# Fitting a minibinder to the helices of a ferritin-like protein

A tyrosine stands on the helical surface of this target, a ferritin-like diiron domain-containing protein from Pseudomonadota, with histidines, acids and hydrophobic side chains nearby.

The target sequence: MSYTMPEFLAHAIAMEREAAERYLELADMMEAHNNLEVASLFRDMVRYSNMHGDSIVERAAGHELPRLKSWQYRWVAPTEVGDEDAFDYTMNAWQALEYARENEARAMNFYRTVSETSTDPEIKTLAMEFATEEADHTMALDKMIAQTQRP

The 64-residue starting minibinder: MDDLDLDLDDEERRAYLKAARRYRRARERGDEEAAIRASMSISLRLFAANPDNYEKFIEYRRSQ

Modelled complex:
């Protein structure tokens, strides 16, 4: 099913807000484990996600945005812990980076699919731009993971 | 931003300079969304190359 522009913008906003919340949790966790450099990076990602989300909200001015279900945009839990809280304060830097990478890649795949399947040229252009950005994030995170020792 | 002492190999430096150019041009034309995207790409690439680069970049930003 093709997204309308309001549906696409609502989804993108929700994904940016979800990312900001998750990166804030990751940043706090890394700080608690004295991984200050990784914590600082994650705090920048909070700032970026919120700024980008705000920019998309501004683009959506004049649209009536639909309400989404949480499962449409939520980050997937980092482990198979069932319905328990997915986050605790035992994640190390490698696990946090891998978790972020997996969800950035999921965002990339979402945007790529929208870009490939939409019939609206404006949506195709926006989705392609967002997919390219998420691909850059995924590749950079892959490099950081490779530099980080697995426990 | 042009004289930061960054620890980058040739390929990393090319990617960084490309992202920095995008950021500058987006700022010049007032395209906030493009500037945000480029800034994120800069941060990730610098940190991935060497976390010390990121610290230098953050310190530079604070001094502006």
């Amino acid at each position: 099913m093709s997204y309308t522009m309001p549906e696409f913008l609502a989804h993108a906003i929700a994904m940016e807000r979800e990312a900001a919340e998750r990166y804030l949790e990751l940043a706090d966790m890394m700080e608690a484990h004295n991984n200050l450099e990784v914590a600082s990076l994650f705090r920048d990602m909070v700032r970026y996600s919120n700024m980008h989300g705000d920019s998309i909200v501004e683009r959506a001015a004049g649209h009536e945005l639909p309400r989404l279900k949480s499962w449409q945009y939520r980050w997937v839990a980092p482990t198979e812990v069932g319905d328990e809280d997915a986050f605790d304060y035992t994640m190390n830097a490698w696990q946090a980076l891998e978790y972020a990478r997996e969800n950035e890649a999921r965002a990339m795949n979402f945007y790529r699919t929208v870009s490939e399947t939409s019939t609206d040229p404006e949506i195709k252009t926006l989705a392609m731009e967002f997919a390219t950005e998420e691909a850059d994030h995924t590749m950079a995170l892959d490099k950081m993971i490779a530099q980080t020792q697995r426990p | 931003m042009d004289d930061l002492d960054l620890d980058l190999d040739d390929e990393e430096r090319r990617a960084y300079l490309k992202a920095a150019r995008r950021y500058r041009r987006a700022r010049e034309r007032g395209d906030e969304e493009a500037a945000i995207r480029a800034s994120m790409s800069i941060s990730l690439r610098l940190f991935a190359a060497n976390p010390d680069n990121y610290e230098k970049f953050i310190e530079y930003r604070r001094s502006q």

Every structure and every effect on binding described here is computed, not measured. Each variant carries one binder mutation and is compared with the parent sequence, the best design up to that point.

## Helix 2 and neighboring helix 1

What does R45I do on the binder's helix 2? The starting design cannot be placed reliably on the target, so the arginine's contacts are unknown. The result is a large predicted gain, and this variant becomes the parent sequence. I45 only grazes target A140, too little to explain the change; removing a long, charged side chain may be what matters.

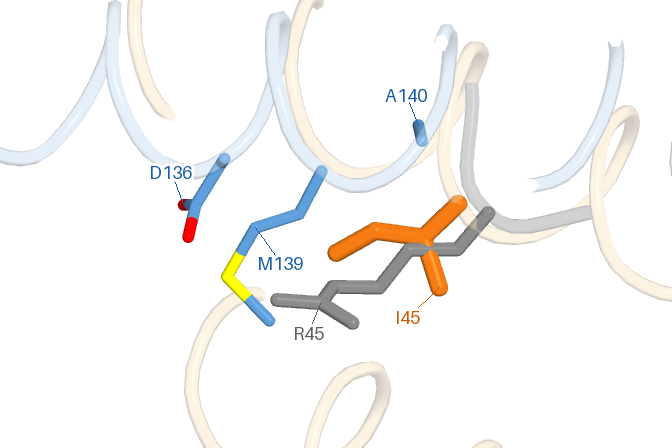
R45I, with the old side chain in gray, the new one in orange, and target D136, M139 and A140 in blue. The close-ups each come from a single predicted structure, whose polar contacts are dashed; the description keeps to bonds found in a majority of the models.

Does R27K matter on helix 1, where the arginine has no lasting contact with the target? The mutation is predicted to be neutral and is not kept. Lysine finds no partner either and preserves the charge.

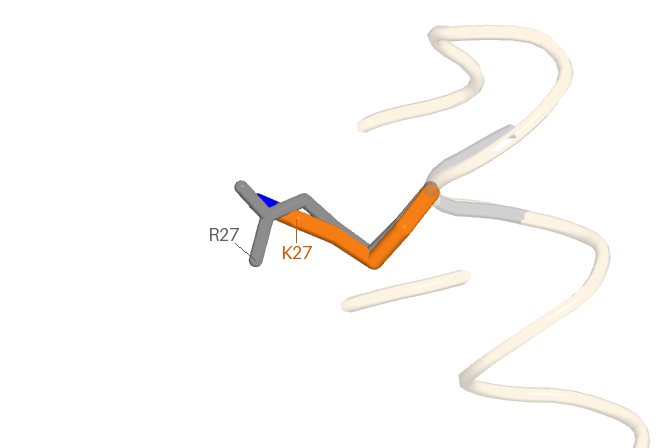
R27K, with no target residue near enough to draw.

What follows from F47N, which replaces a ring resting against target E37, V38, L41 and M144? The modelled interface deteriorates sharply. Asparagine holds none of those contacts, the binder shifts, and contacts with target Y48 and H52 are lost. The ring probably anchors the helix on this largely hydrophobic patch.

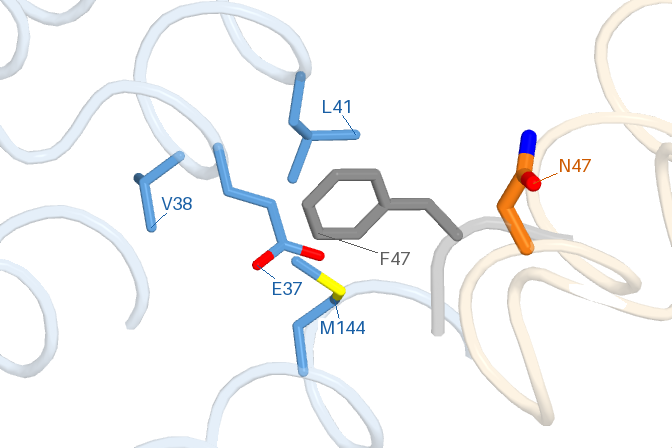
F47N beside target E37, V38, L41 and M144.

How does S39G fare, given that the serine lies against target Y48? It brings a large predicted loss. Glycine makes no steady contact, and binder R37 lets go of target H52. Both the missing side chain and glycine's tendency to loosen helices may contribute.

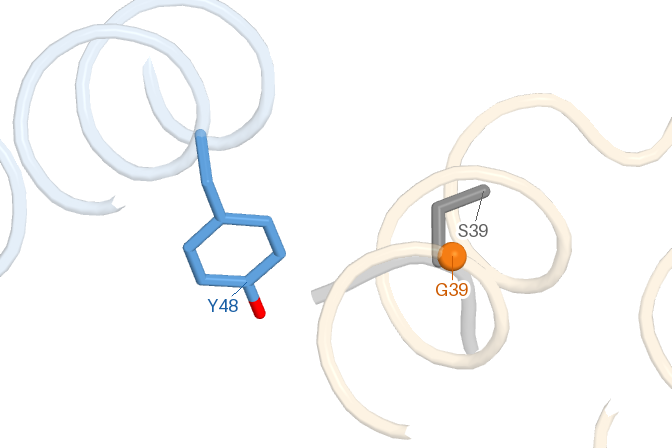
S39G next to target Y48.

What about R37Q? The arginine hydrogen-bonds to target H52, lies along H52, F130 and E133, and forms a salt bridge with E129. The mutation is predicted to weaken binding. Glutamine still touches H52 and E133 but makes neither polar link, suggesting that it lacks the reach for this acidic area.

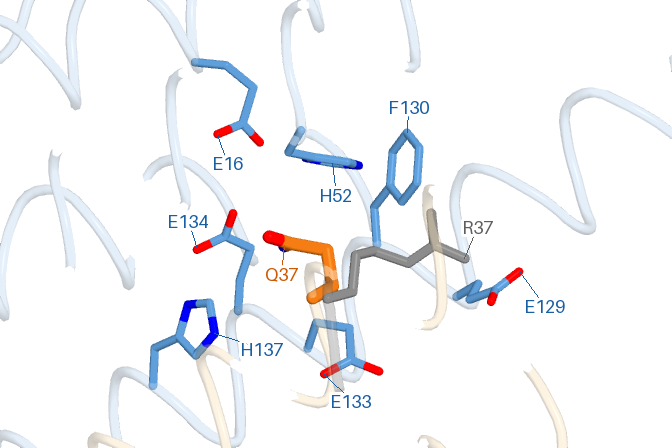
R37Q among target residues including H52, E129, F130 and E133.

What happens with L44F, where the leucine sits against target L41, M45 and H137? The modelled interface improves, and F44 joins the parent sequence. The ring keeps those neighbors and adds target A140 and L141. Fuller hydrophobic packing seems to outweigh a lost hydrogen bond from binder S43 to target Y48.

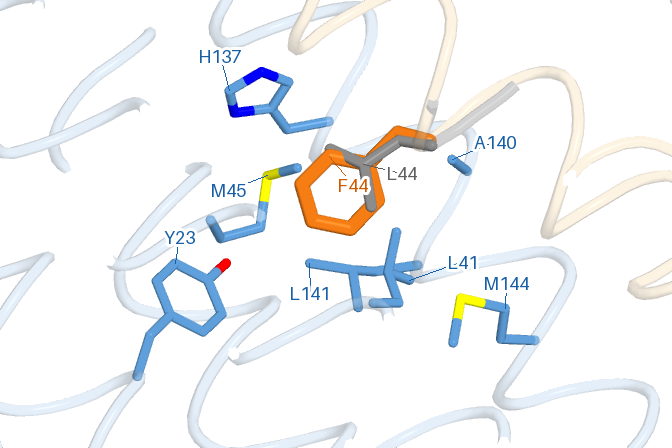
L44F with target residues including L41, M45, H137, A140 and L141.

## Helix 3 and the surface around target L41

How does I58R play out on helix 3, where the isoleucine just brushes target S40? Predicted binding is essentially unchanged, so the parent sequence stays. Arginine hydrogen-bonds to S40 and pairs with target D44, but it approaches the positive target R47, and binder R61 loses its own bridge to D44. One salt bridge apparently just replaces another.

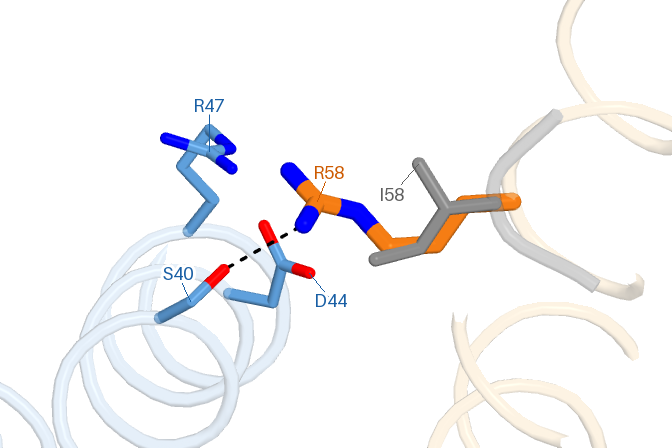
I58R near target S40, D44 and R47.

What does F47I make of the ring's seat on target E37, V38, L41 and M144? It is predicted to be strongly deleterious. The binder moves, with isoleucine now against target A140, K143 and M144, and helix 1 loses its salt bridges to target K143 and D136. Hydrophobicity alone seems insufficient when the side chain is short and branched.

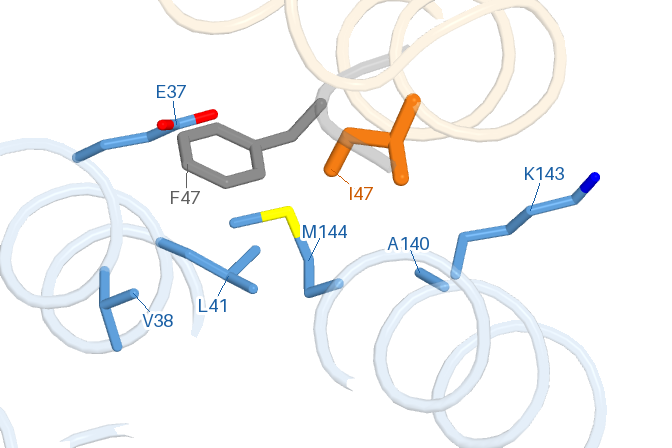
F47I with target E37, V38, L41, A140, K143 and M144.

And F47M, on that same patch? This is a predicted loss, though a smaller one. Methionine retains target E37, L41 and M144 but misses V38. A flexible chain can probably trace part of the ring's footprint without filling it.

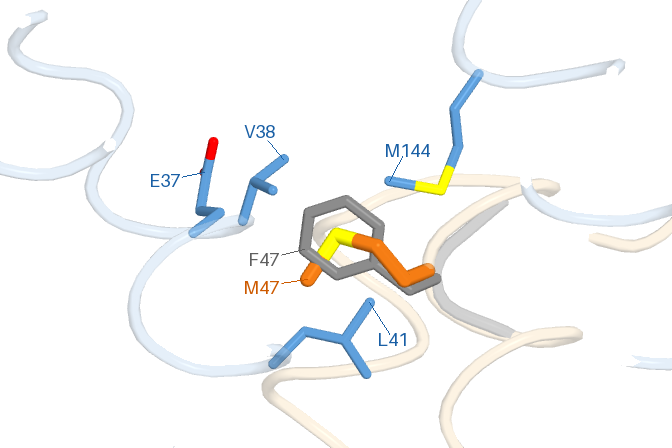
F47M against target E37, V38, L41 and M144.

## Along the target helix bearing D136 and H137

What is the effect of S41L, at a serine that touches and hydrogen-bonds to target D136? It is predicted to weaken binding greatly. No reliable bound arrangement emerges, so the new contacts are unknown. Leucine cannot make the hydrogen bond, and its bulk plausibly crowds the aspartate.

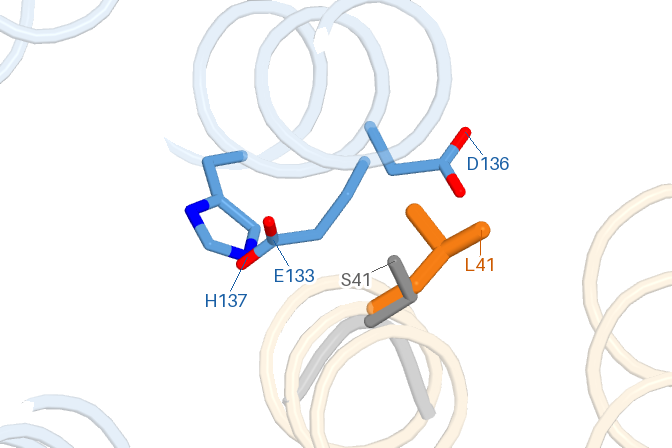
S41L laid onto the parent sequence's pose, with target E133, D136 and H137.

How does R37Y compare with an arginine that engages target H52, E129, F130 and E133? The exchange is predicted to be neutral, and arginine stays. Tyrosine gives up the salt bridge but lies against target H52, F130, E133, E134 and H137, hydrogen-bonding to E134. Broader packing and a different glutamate partner may compensate, so positive charge does not appear essential here.

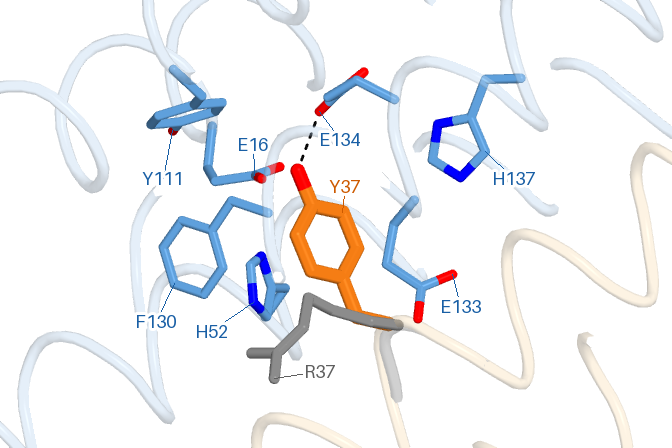
R37Y amid target residues including H52, F130, E133, E134 and H137.

What comes of A48W? The alanine nestles against target A140 and K143, with a backbone hydrogen bond to Q147. The predicted loss is large. The binder no longer settles into a trustworthy position, most likely because the helices approach too closely here to admit tryptophan.

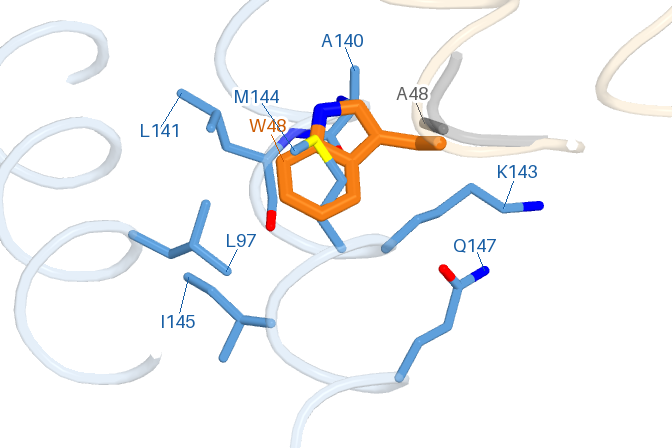
A48W overlaid on the parent sequence's pose, with target residues including A140, K143, M144 and Q147.

What does M40R change, where methionine lies among target M45, Y48 and H137? It is predicted to strengthen binding and is carried forward. Arginine keeps that packing while adding salt bridges to target E16 and E133 and a hydrogen bond to S49. Binder S39 and S43 also gain hydrogen bonds to Y48. Arginine's hydrocarbon stem probably stands in for methionine while its charged tip reaches the acids beyond.

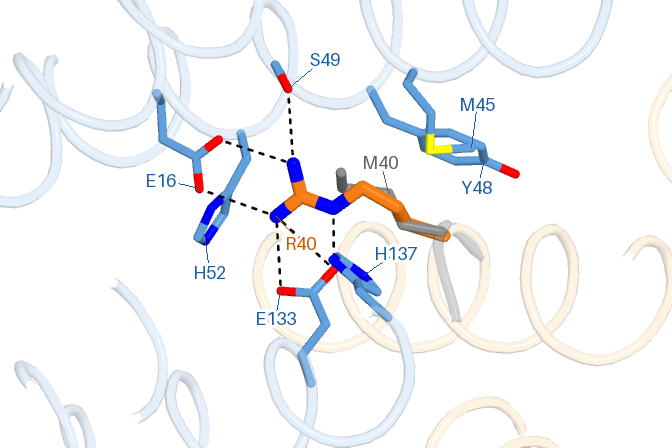
M40R with target residues including E16, M45, Y48, S49, E133 and H137.

Where does R37I lead, replacing the arginine that bonds to target H52 and E129? The modelled interface deteriorates. Isoleucine still touches target H52, F130 and E133 but offers no polar group. Taken with glutamine and tyrosine, this suggests that the position needs both packing and a polar tip that reaches a glutamate.

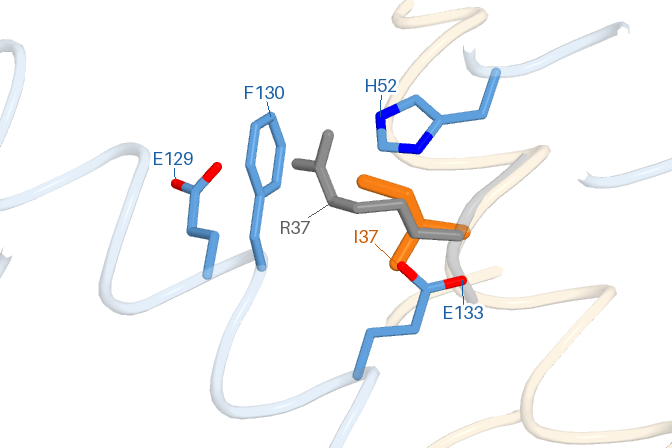
R37I beside target H52, E129, F130 and E133.

## The target helix from E37 to Y48

How does S43Q affect a position where serine hydrogen-bonds to target Y48? The mutation is predicted to be deleterious. Glutamine keeps the bond and adds packing on the tyrosine, yet binder S39 loses its hydrogen bonds to Y48, and binder Y54 its packing against target D44. The longer side chain may disturb its neighbors' fit.

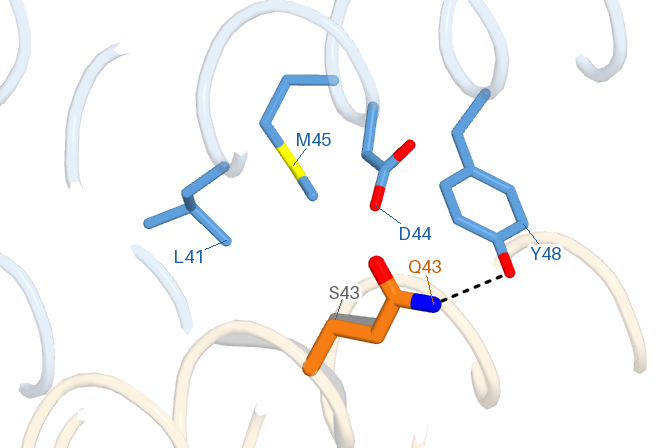
S43Q with target L41, D44, M45 and Y48.

Does F57D make a difference, when this helix 3 phenylalanine only skims target Y48? It produces a predicted loss. Aspartate has no stable target contact, and the same bonds from binder S39 and packing by binder Y54 disappear. The ring may support the binder's own structure, although the target contacts cannot establish that.

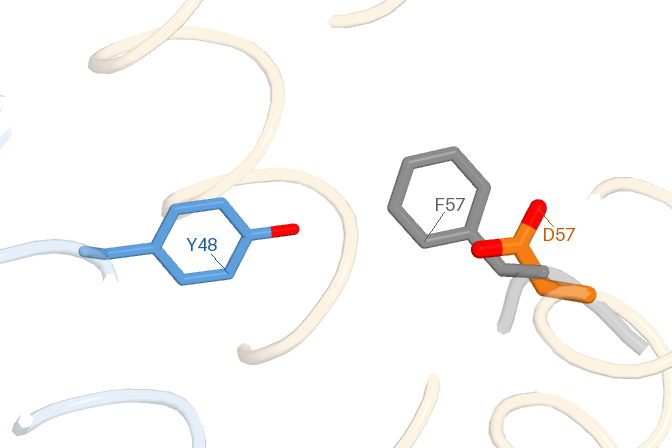
F57D near target Y48.

What does the charge reversal E55K do, at a helix 3 glutamate with no persistent target partner? Predicted binding holds level, and the mutation is not adopted. Lysine forms a salt bridge with target E37, but binder D52 also comes close to that acid, and the repulsion may cancel any benefit.

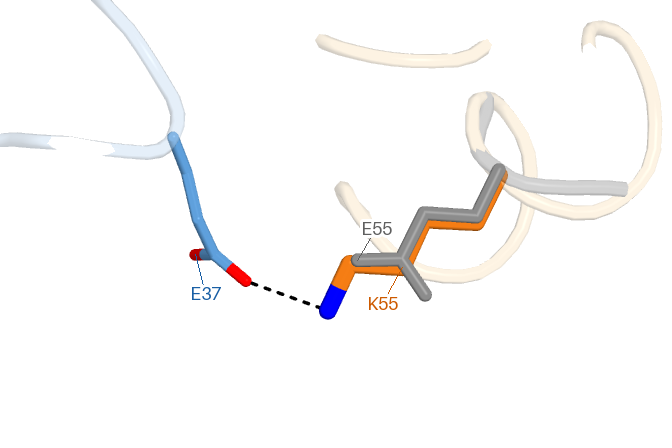
E55K next to target E37.

## The whole interface

The best design combines R45I, L44F and M40R, giving a confidently modelled interface and a large predicted gain over the start.

Its sequence: MDDLDLDLDDEERRAYLKAARRYRRARERGDEEAAIRASRSISFILFAANPDNYEKFIEYRRSQ

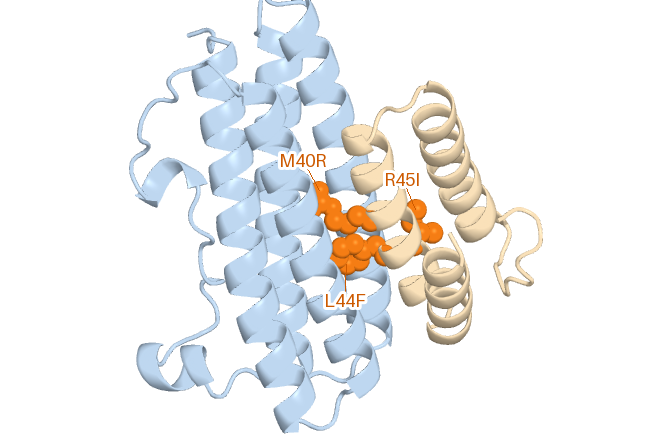
The final complex, with the target in pale blue, the binder in pale orange, and side chains changed from the start as orange spheres.

The predictions favor an interface carried by binder helix 2. Aromatic rings at positions 44 and 47 cover the hydrophobic surface around target L41, and isoleucine is preferred to arginine at 45. Arginine at 40 combines packing with salt bridges, while 37 suits a long side chain that bonds to a glutamate, either arginine or tyrosine. Small residues complete the fit: serines at 39 and 43 beside target Y48, serine at 41 against target D136, and alanine at 48.

They disfavor added bulk at binder positions 41, 43 and 48, glycine at 39, glutamine or isoleucine at 37, loss of the ring at 47, and aspartate at 57. New salt bridges from positions 55 and 58 bring no predicted advantage.